# A minibinder against a DUF211 protein from Neptunomonas

Target, a DUF211 domain-containing protein from Neptunomonas: MIAVKKVVLDVLKPHHPNALEFCLALSAAIENSTVKVNVIAVDEKTESLEVFVKAEIIDFDLIQGVINQMGGALHSIDAVVVRNEPDA

Starting binder, 92 residues: SKEAEEVEEIVKKILKAIAESIEKGEFKVKVTVKEGGKEVTYEANSKKEIKELRRKAFKKLLSVVPPDVVSKVFYDAMKELNKKQLEKIIKQ

Backbone model:
């Protein structure tokens, strides 16, 4: 089984919710996750974020949905870490 | 409003073209639309320019509709592409 362990995402969002609130909401939605958010650029209406998510198994549909619920848009998957694991 | 509907349709066309270009691995987009009665061309010829075009589209739509509407338009346009891109990486 190939498990996704980490993703690095390029996300564009409006100013609200702020980067801390965004980071907390993502981490709360993903069980046993570590989430890091870097604010890359800020303009008069938007912020570009670099988002790192690490978990035992990443549910990408969940991540996309949470980003959308917070008013953000996923621009790209910039990096992925996978692990080839024995089937449970 | 008519302005918001026109901008939303323009943004949807841009995002559809971006998704198709990325799925083909081409990273080239050229979309011509009528905007305010004039033909306007939106173009991107690299991964960097596609990111910039997405940002322009996001800001353009945000100027005429609330953030939740912007997010839904982008989510609906891109979610299947993003999922397919990840699945390609996993399957190899």
């Amino acid at each position: 089984m190939i498990a996704v362990k980490k993703v690095v995402l390029d996300v564009l969002k409006p100013h609200h919710p702020n980067a801390l609130e965004f980071c907390l909401a993502l981490s709360a939605a993903i069980e046993n996750s570590t989430v890091k958010v870097n604010v890359i650029a800020v303009d008069e209406k938007t912020e570009s974020l670099e988002v790192f998510v690490k978990a035992e198994i990443i549910d990408f549909d969940l991540i996309q949905g949470v980003i959308n619920q917070m008013g953000g848009a996923l621009h790209s998957i910039d990096a992925v870490v996978v692990r080839n694991e024995p089937d449970a | 409003s008519k302005e918001a509907e026109e901008v939303e349709e323009i943004v949807k066309k841009i995002l559809k073209a971006i998704a198709e270009s990325i799925e083909k691995g081409e990273f080239k987009v050229k979309v011509t639309v009528k905007e305010g009665g004039k033909e306007v061309t939106y173009e991107a010829n690299s991964k960097k320019e596609i990111k910039e075009l997405r940002r322009k589209a996001f800001k353009k739509l945000l100027s005429v509709v609330p953030p939740d509407v912007v997010s839904k338009v982008f989510y609906d346009a891109m979610k299947e592409l993003n999922k397919k891109q990840l699945e390609k990486i996993i399957k190899q």

The site comprised several target strands, an adjoining helix and nearby loops. Binder helix 2 lay across the strands around target D10, L12 and H75 and reached the loop bearing D43. Binder helix 3 ran from target G71 and G72, past N68 and F60, to I2 and V4. All structures and changes in binding described here were computed, not measured. Each trial mutated the best design so far, called the template.

## Helix 3 and the target's loops

Trial 1 applied S71F, and predicted binding was greatly reduced. Binder S71 had rested against target G71, hydrogen bonding to the N68 side chain and the backbones of N68 and G72. The variant could not be placed reliably, but a bulky ring lacking a hydroxyl seemed ill suited to so close an approach to the backbone.

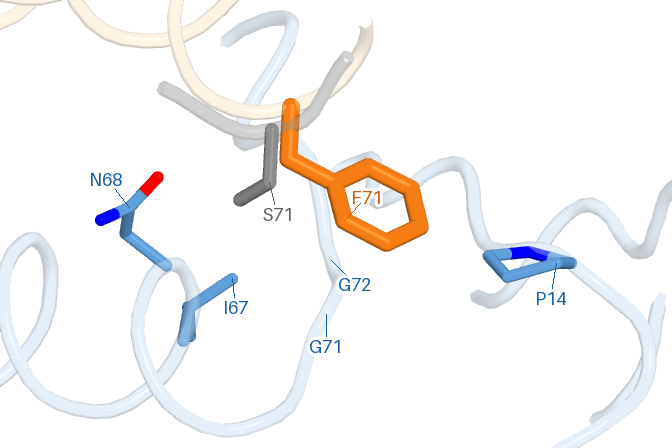
S71F near target N68, G71 and G72, with the old side chain gray, the new one orange and target residues blue. Only one of the repeated predictions is pictured each time, with dashes for its possible hydrogen bonds; a bond that most other predictions lack is treated as absent in the text.

With K79L and L86M included in trial 2, the binder was expected to underperform the template. Binder position 79 only grazed target Q64 in either form. L86 had touched target F60 and V80, whereas methionine kept only F60. Salt bridges to target D61 and D78 also disappeared, and the mutations' separate effects remained unresolved.

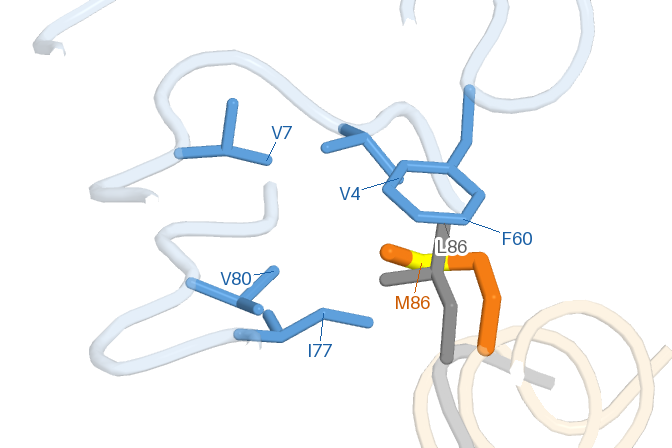
L86M beside target F60, I77 and V80.

The computed outcome for S71N in trial 3 was a loss against the template. Asparagine can form hydrogen bonds, but no dependable pose showed it replacing those of serine. Its greater size may have been awkward beside target G71 and G72.

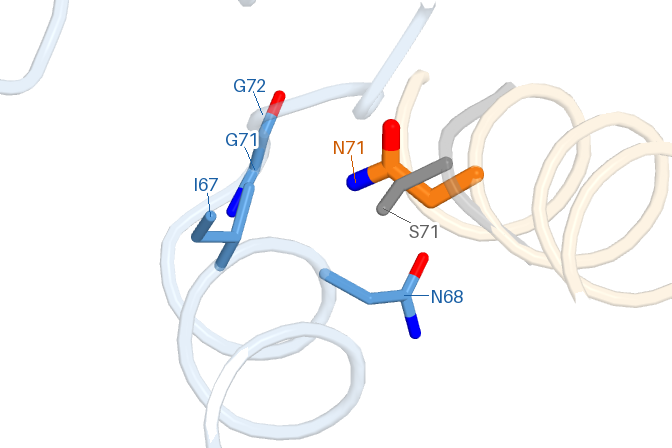
S71N beside target N68, G71 and G72.

With K59N applied in trial 4, modelled binding weakened. Binder K59 had lain against target D43 and T46, forming a salt bridge with D43. The shorter, neutral asparagine offered only a hydrogen bond to D43, and binder R55 lost its bond to target S48. Charge and reach probably both mattered.

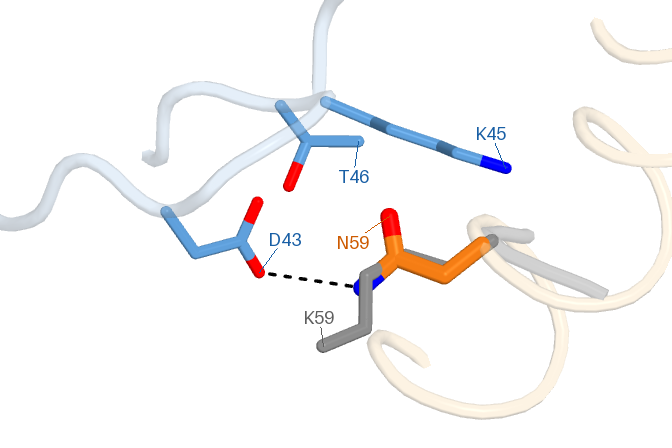
K59N near target D43, K45 and T46.

Carrying N82I in trial 5, the binder was predicted to fall behind the template. Isoleucine preserved packing against target F60 and L74 and added I77, but gave up the hydrogen bond to Q64. Salt bridges to target D61 and D78 were lost as well. The added packing, and new hydrogen bonds from binder R54, apparently did not compensate.

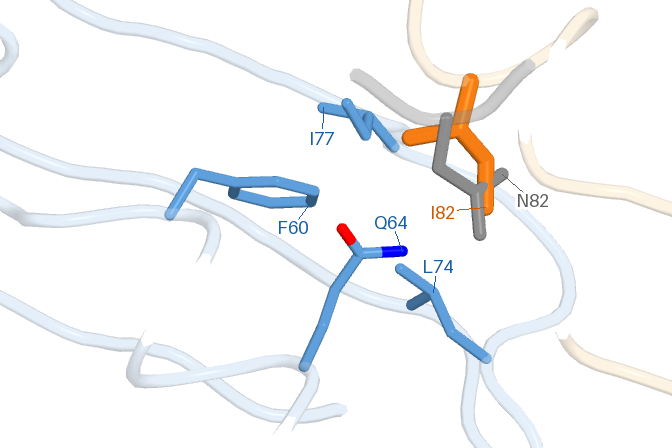
N82I among target F60, Q64, L74 and I77.

For K28H with S71A, trial 6 returned a predicted loss. Binder loop position 28 had no persistent target contact before or after. Alanine still touched target G71 but lacked serine's hydrogen bonds, suggesting that small size alone was insufficient, although K28H could have contributed.

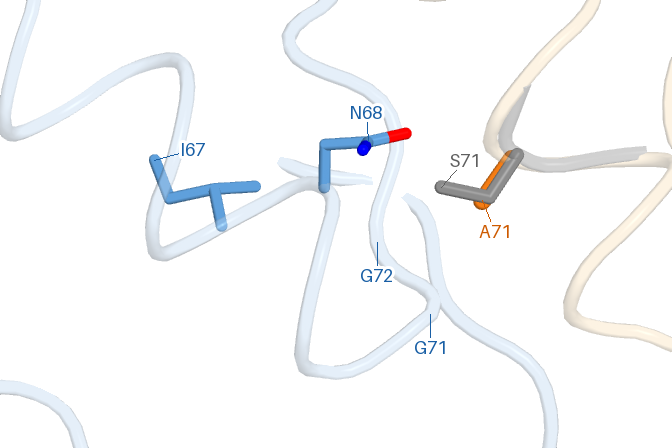
S71A beside target N68, G71 and G72.

## The middle of the interface

With L62Q applied in trial 7, predicted binding fell sharply. L62, on binder helix 2, had leaned on target K45, whose side chain is largely hydrocarbon despite its charged tip. A polar amide may have been a poorer partner, but the variant's placement was too uncertain to tell.

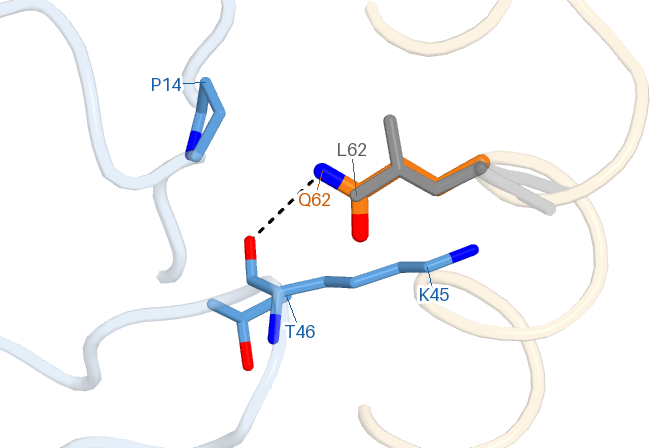
L62Q near target P14, K45 and T46.

A binder containing R55T and F58W, in trial 8, was expected to trail the template by far. Binder R55 had touched target L12 and hydrogen bonded to S48, while F58 nestled among target L12, K13, P14, T46 and A73. No trustworthy pose emerged. Threonine's short reach, crowding by tryptophan, or both could have been responsible.

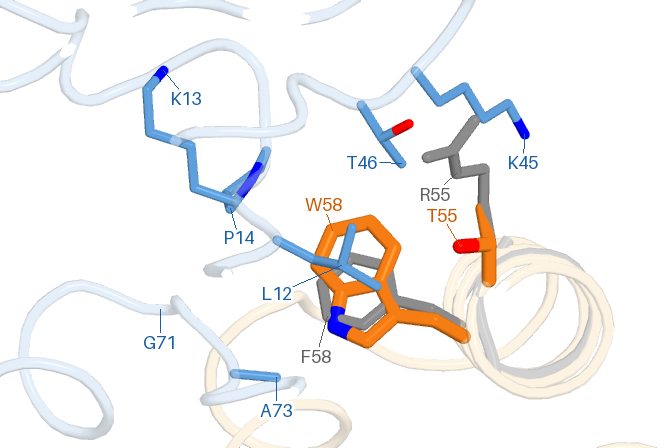
R55T and F58W near target L12, P14, T46 and A73.

The modelled outcome for R54A and F74P in trial 9 was a large loss. Binder R54 had packed against target H75 and bonded to its backbone, and binder F74 had touched target A73. The new contacts could not be established. Alanine removed most of a side chain and proline may have disrupted helix 3, so neither could be singled out.

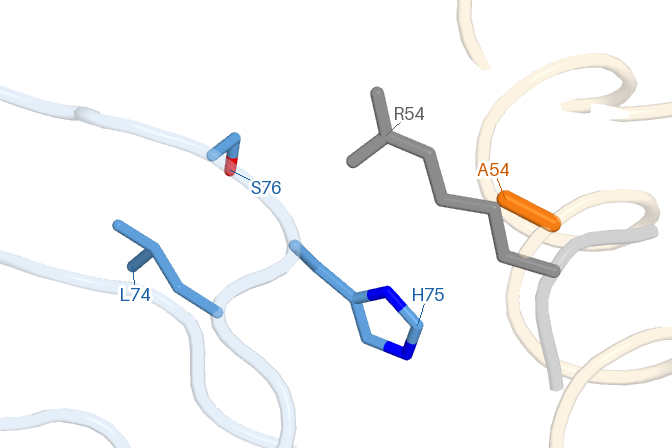
R54A near target L74, H75 and S76, with the variant laid onto the earlier design's pose.

## Helix 2 against the target's strands

With K51R and K72H applied in trial 10, predicted binding was enhanced, and both mutations entered the template. Binder K51 had formed salt bridges with target D10 and D78. Arginine kept the D10 bridge and lay against target H75, a contact suited to its flat guanidinium group. On helix 3, K72 had only brushed target N68, whereas H72 bonded to it through its own backbone. Binder L86 also gained target I77. Either mutation could have supplied the benefit.

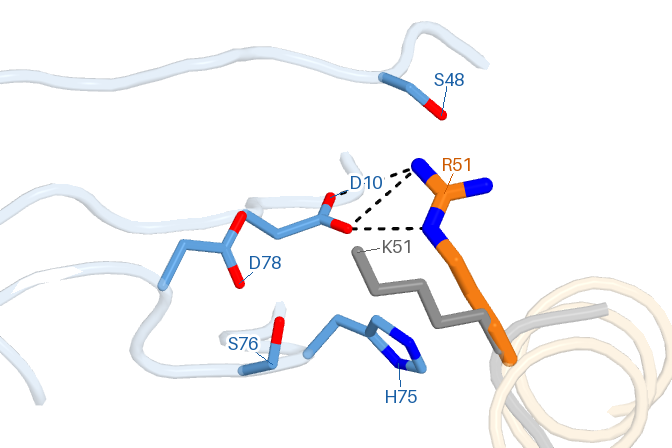
K51R near target D10, S48, H75 and D78.

With R51N included in trial 11, the binder was predicted to perform far below the new template. Asparagine lost the salt bridge to target D10 and scarcely reached H75, while binder L86 lost target I77. This pointed to a need for a long, cationic side chain at position 51.

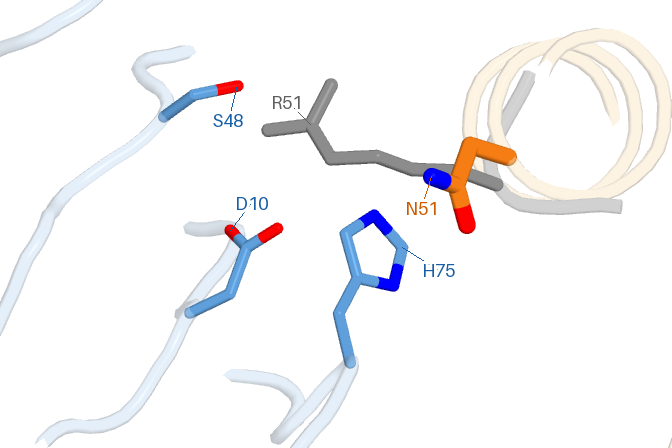
R51N near target D10, S48 and H75.

The computed result for I50L with R51L in trial 12 was a large loss. Binder position 50 made no lasting target contact in either form. L51 could not pair with target D10 and only skimmed H75. The resemblance to R51N again suggested lost charge and reach, though I50L was not tested alone.

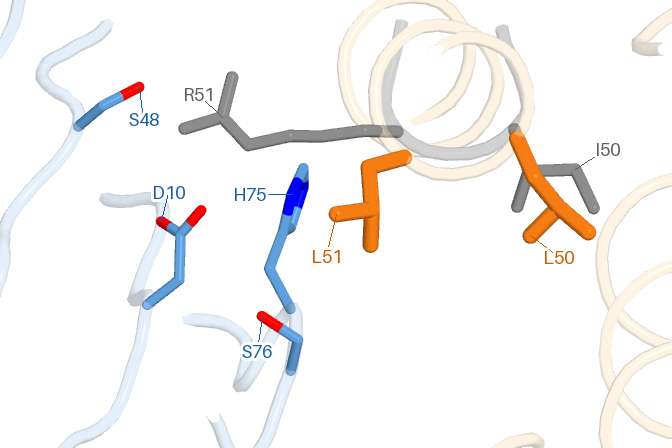
I50L and R51L near target D10, S48 and H75.

Once S1N and F58L were applied in trial 13, modelled binding dropped steeply. S1, at the binder's terminus, had no stable target contact, whereas F58 covered the patch around target L12 and P14. Leucine plausibly filled that patch less well, but the paired mutation and an unreliable pose left this an inference.

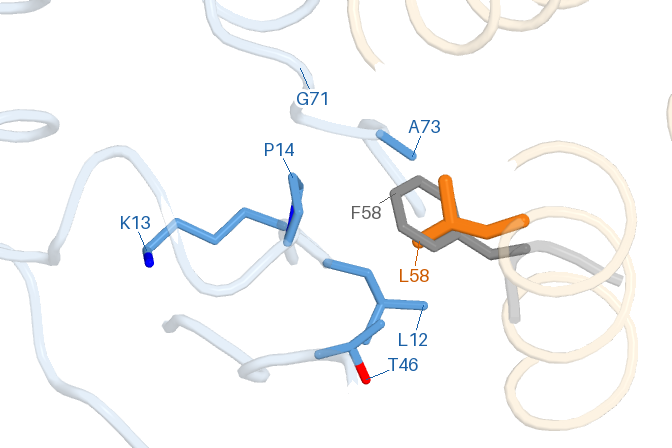
F58L among target L12, K13, P14, T46 and A73.

Bearing R54Y in trial 14, the binder was expected to outbind the template, and it became the new one. Arginine's packing and hydrogen bonds had centred on target H75. Tyrosine packed against target L12 and A73 as well as H75, and hydrogen bonded to the L74 backbone, as binder N82 now also did. The ring seemed to suit a site where nonpolar surface adjoined accessible backbone.

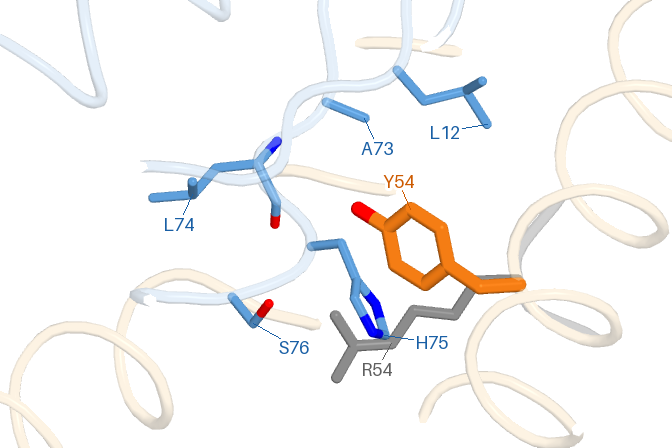
R54Y among target L12, A73, L74 and H75.

Relative to that template, the predicted outcome for Y54V in trial 15 was a large loss. Valine retained only the contact with target H75, and binder R51 lost a hydrogen bond to target S48. Hydrophobicity without tyrosine's reach and hydroxyl appeared insufficient.

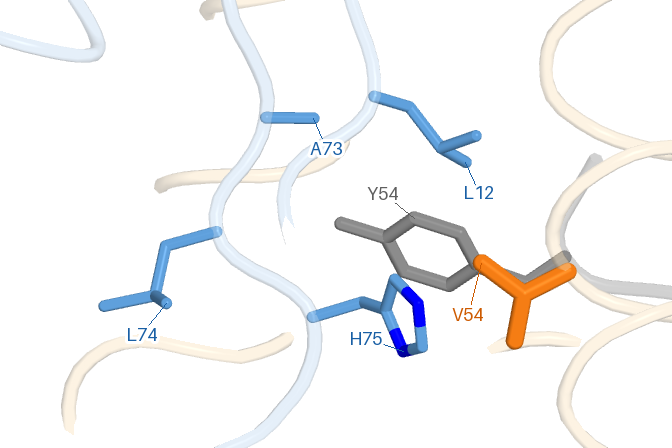
Y54V among target L12, A73, L74 and H75.

With I50V applied in trial 16, computed binding was roughly maintained, and the template kept I50. Isoleucine had only grazed target H75, and valine made no steady contact, consistent with a peripheral position.

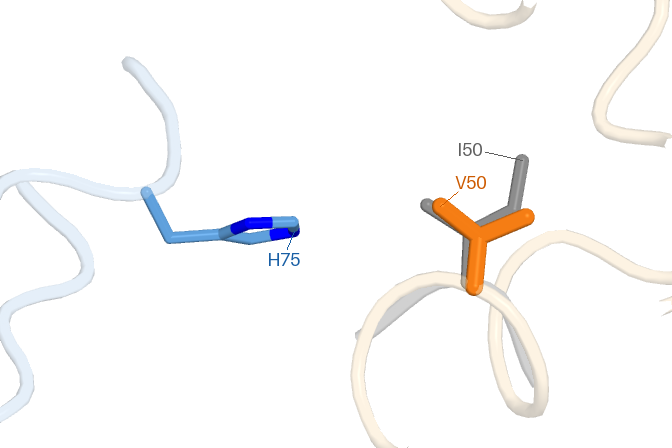
I50V beside target H75.

## The acidic loop and the target helix

With K59N and Y75L included in trial 17, the binder was predicted to underperform the template. N59 traded salt bridges to target D43 and E44, and contact with T46, for a hydrogen bond to D43. Binder L75 touched target Q64 and N68 as tyrosine had, while binder N82 lost its bond to the target L74 backbone. Trial 4 made K59N a likely contributor, but the effect of Y75L remained unknown.

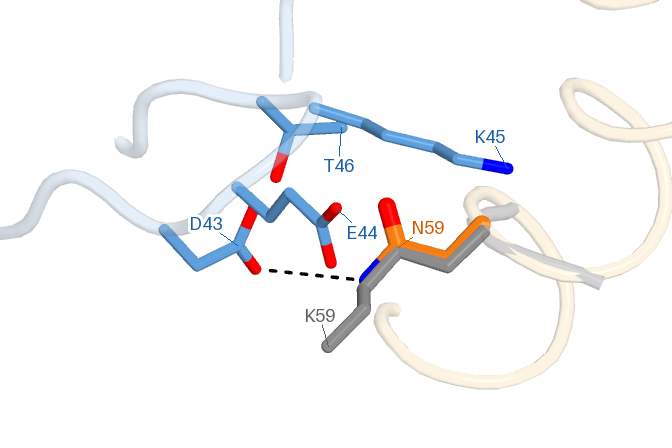
K59N near target D43, E44, K45 and T46.

## The interface as a whole

The best design was that of trial 14, carrying K51R, R54Y and K72H. It was predicted to bind far better than the starting binder, and its interface was modelled with confidence.

Final binder: SKEAEEVEEIVKKILKAIAESIEKGEFKVKVTVKEGGKEVTYEANSKKEIRELYRKAFKKLLSVVPPDVVSHVFYDAMKELNKKQLEKIIKQ

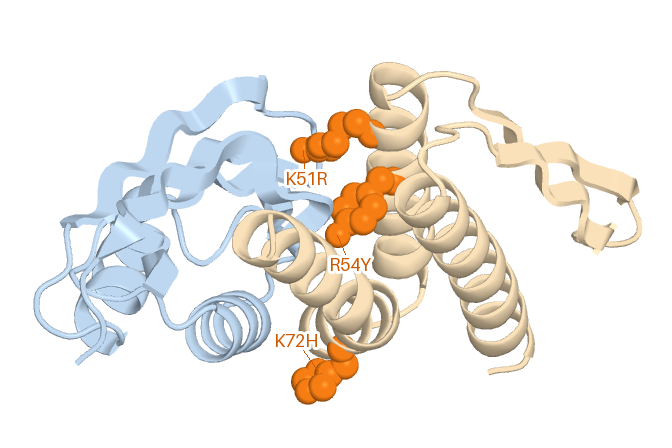
The final complex, with the target pale blue, the binder pale orange and the side chains changed by K51R, R54Y and K72H as orange spheres.

On binder helix 2, the predictions favored aromatic residues flanked by long cations. Y54 and F58 covered the target strands around L12 and A73, while R51 paired with target D10, and K59 with target D43 and E44. Nonpolar L62 was preferred to glutamine against target K45.

On helix 3, they favored a small hydroxyl side chain at position 71, beside target N68 and G72, and a hydrogen-bonding amide at 82. Binder F74, Y75, L86, I89 and I90 supplied further packing, although their individual worth, like that of H72, was never isolated. The predictions argued against adding bulk at 71, placing shorter neutral residues at 51 or 59, shrinking 54, or trading the amide at 82 for hydrophobic contact. Replacing F58 also looked risky, though it was only tried alongside other mutations.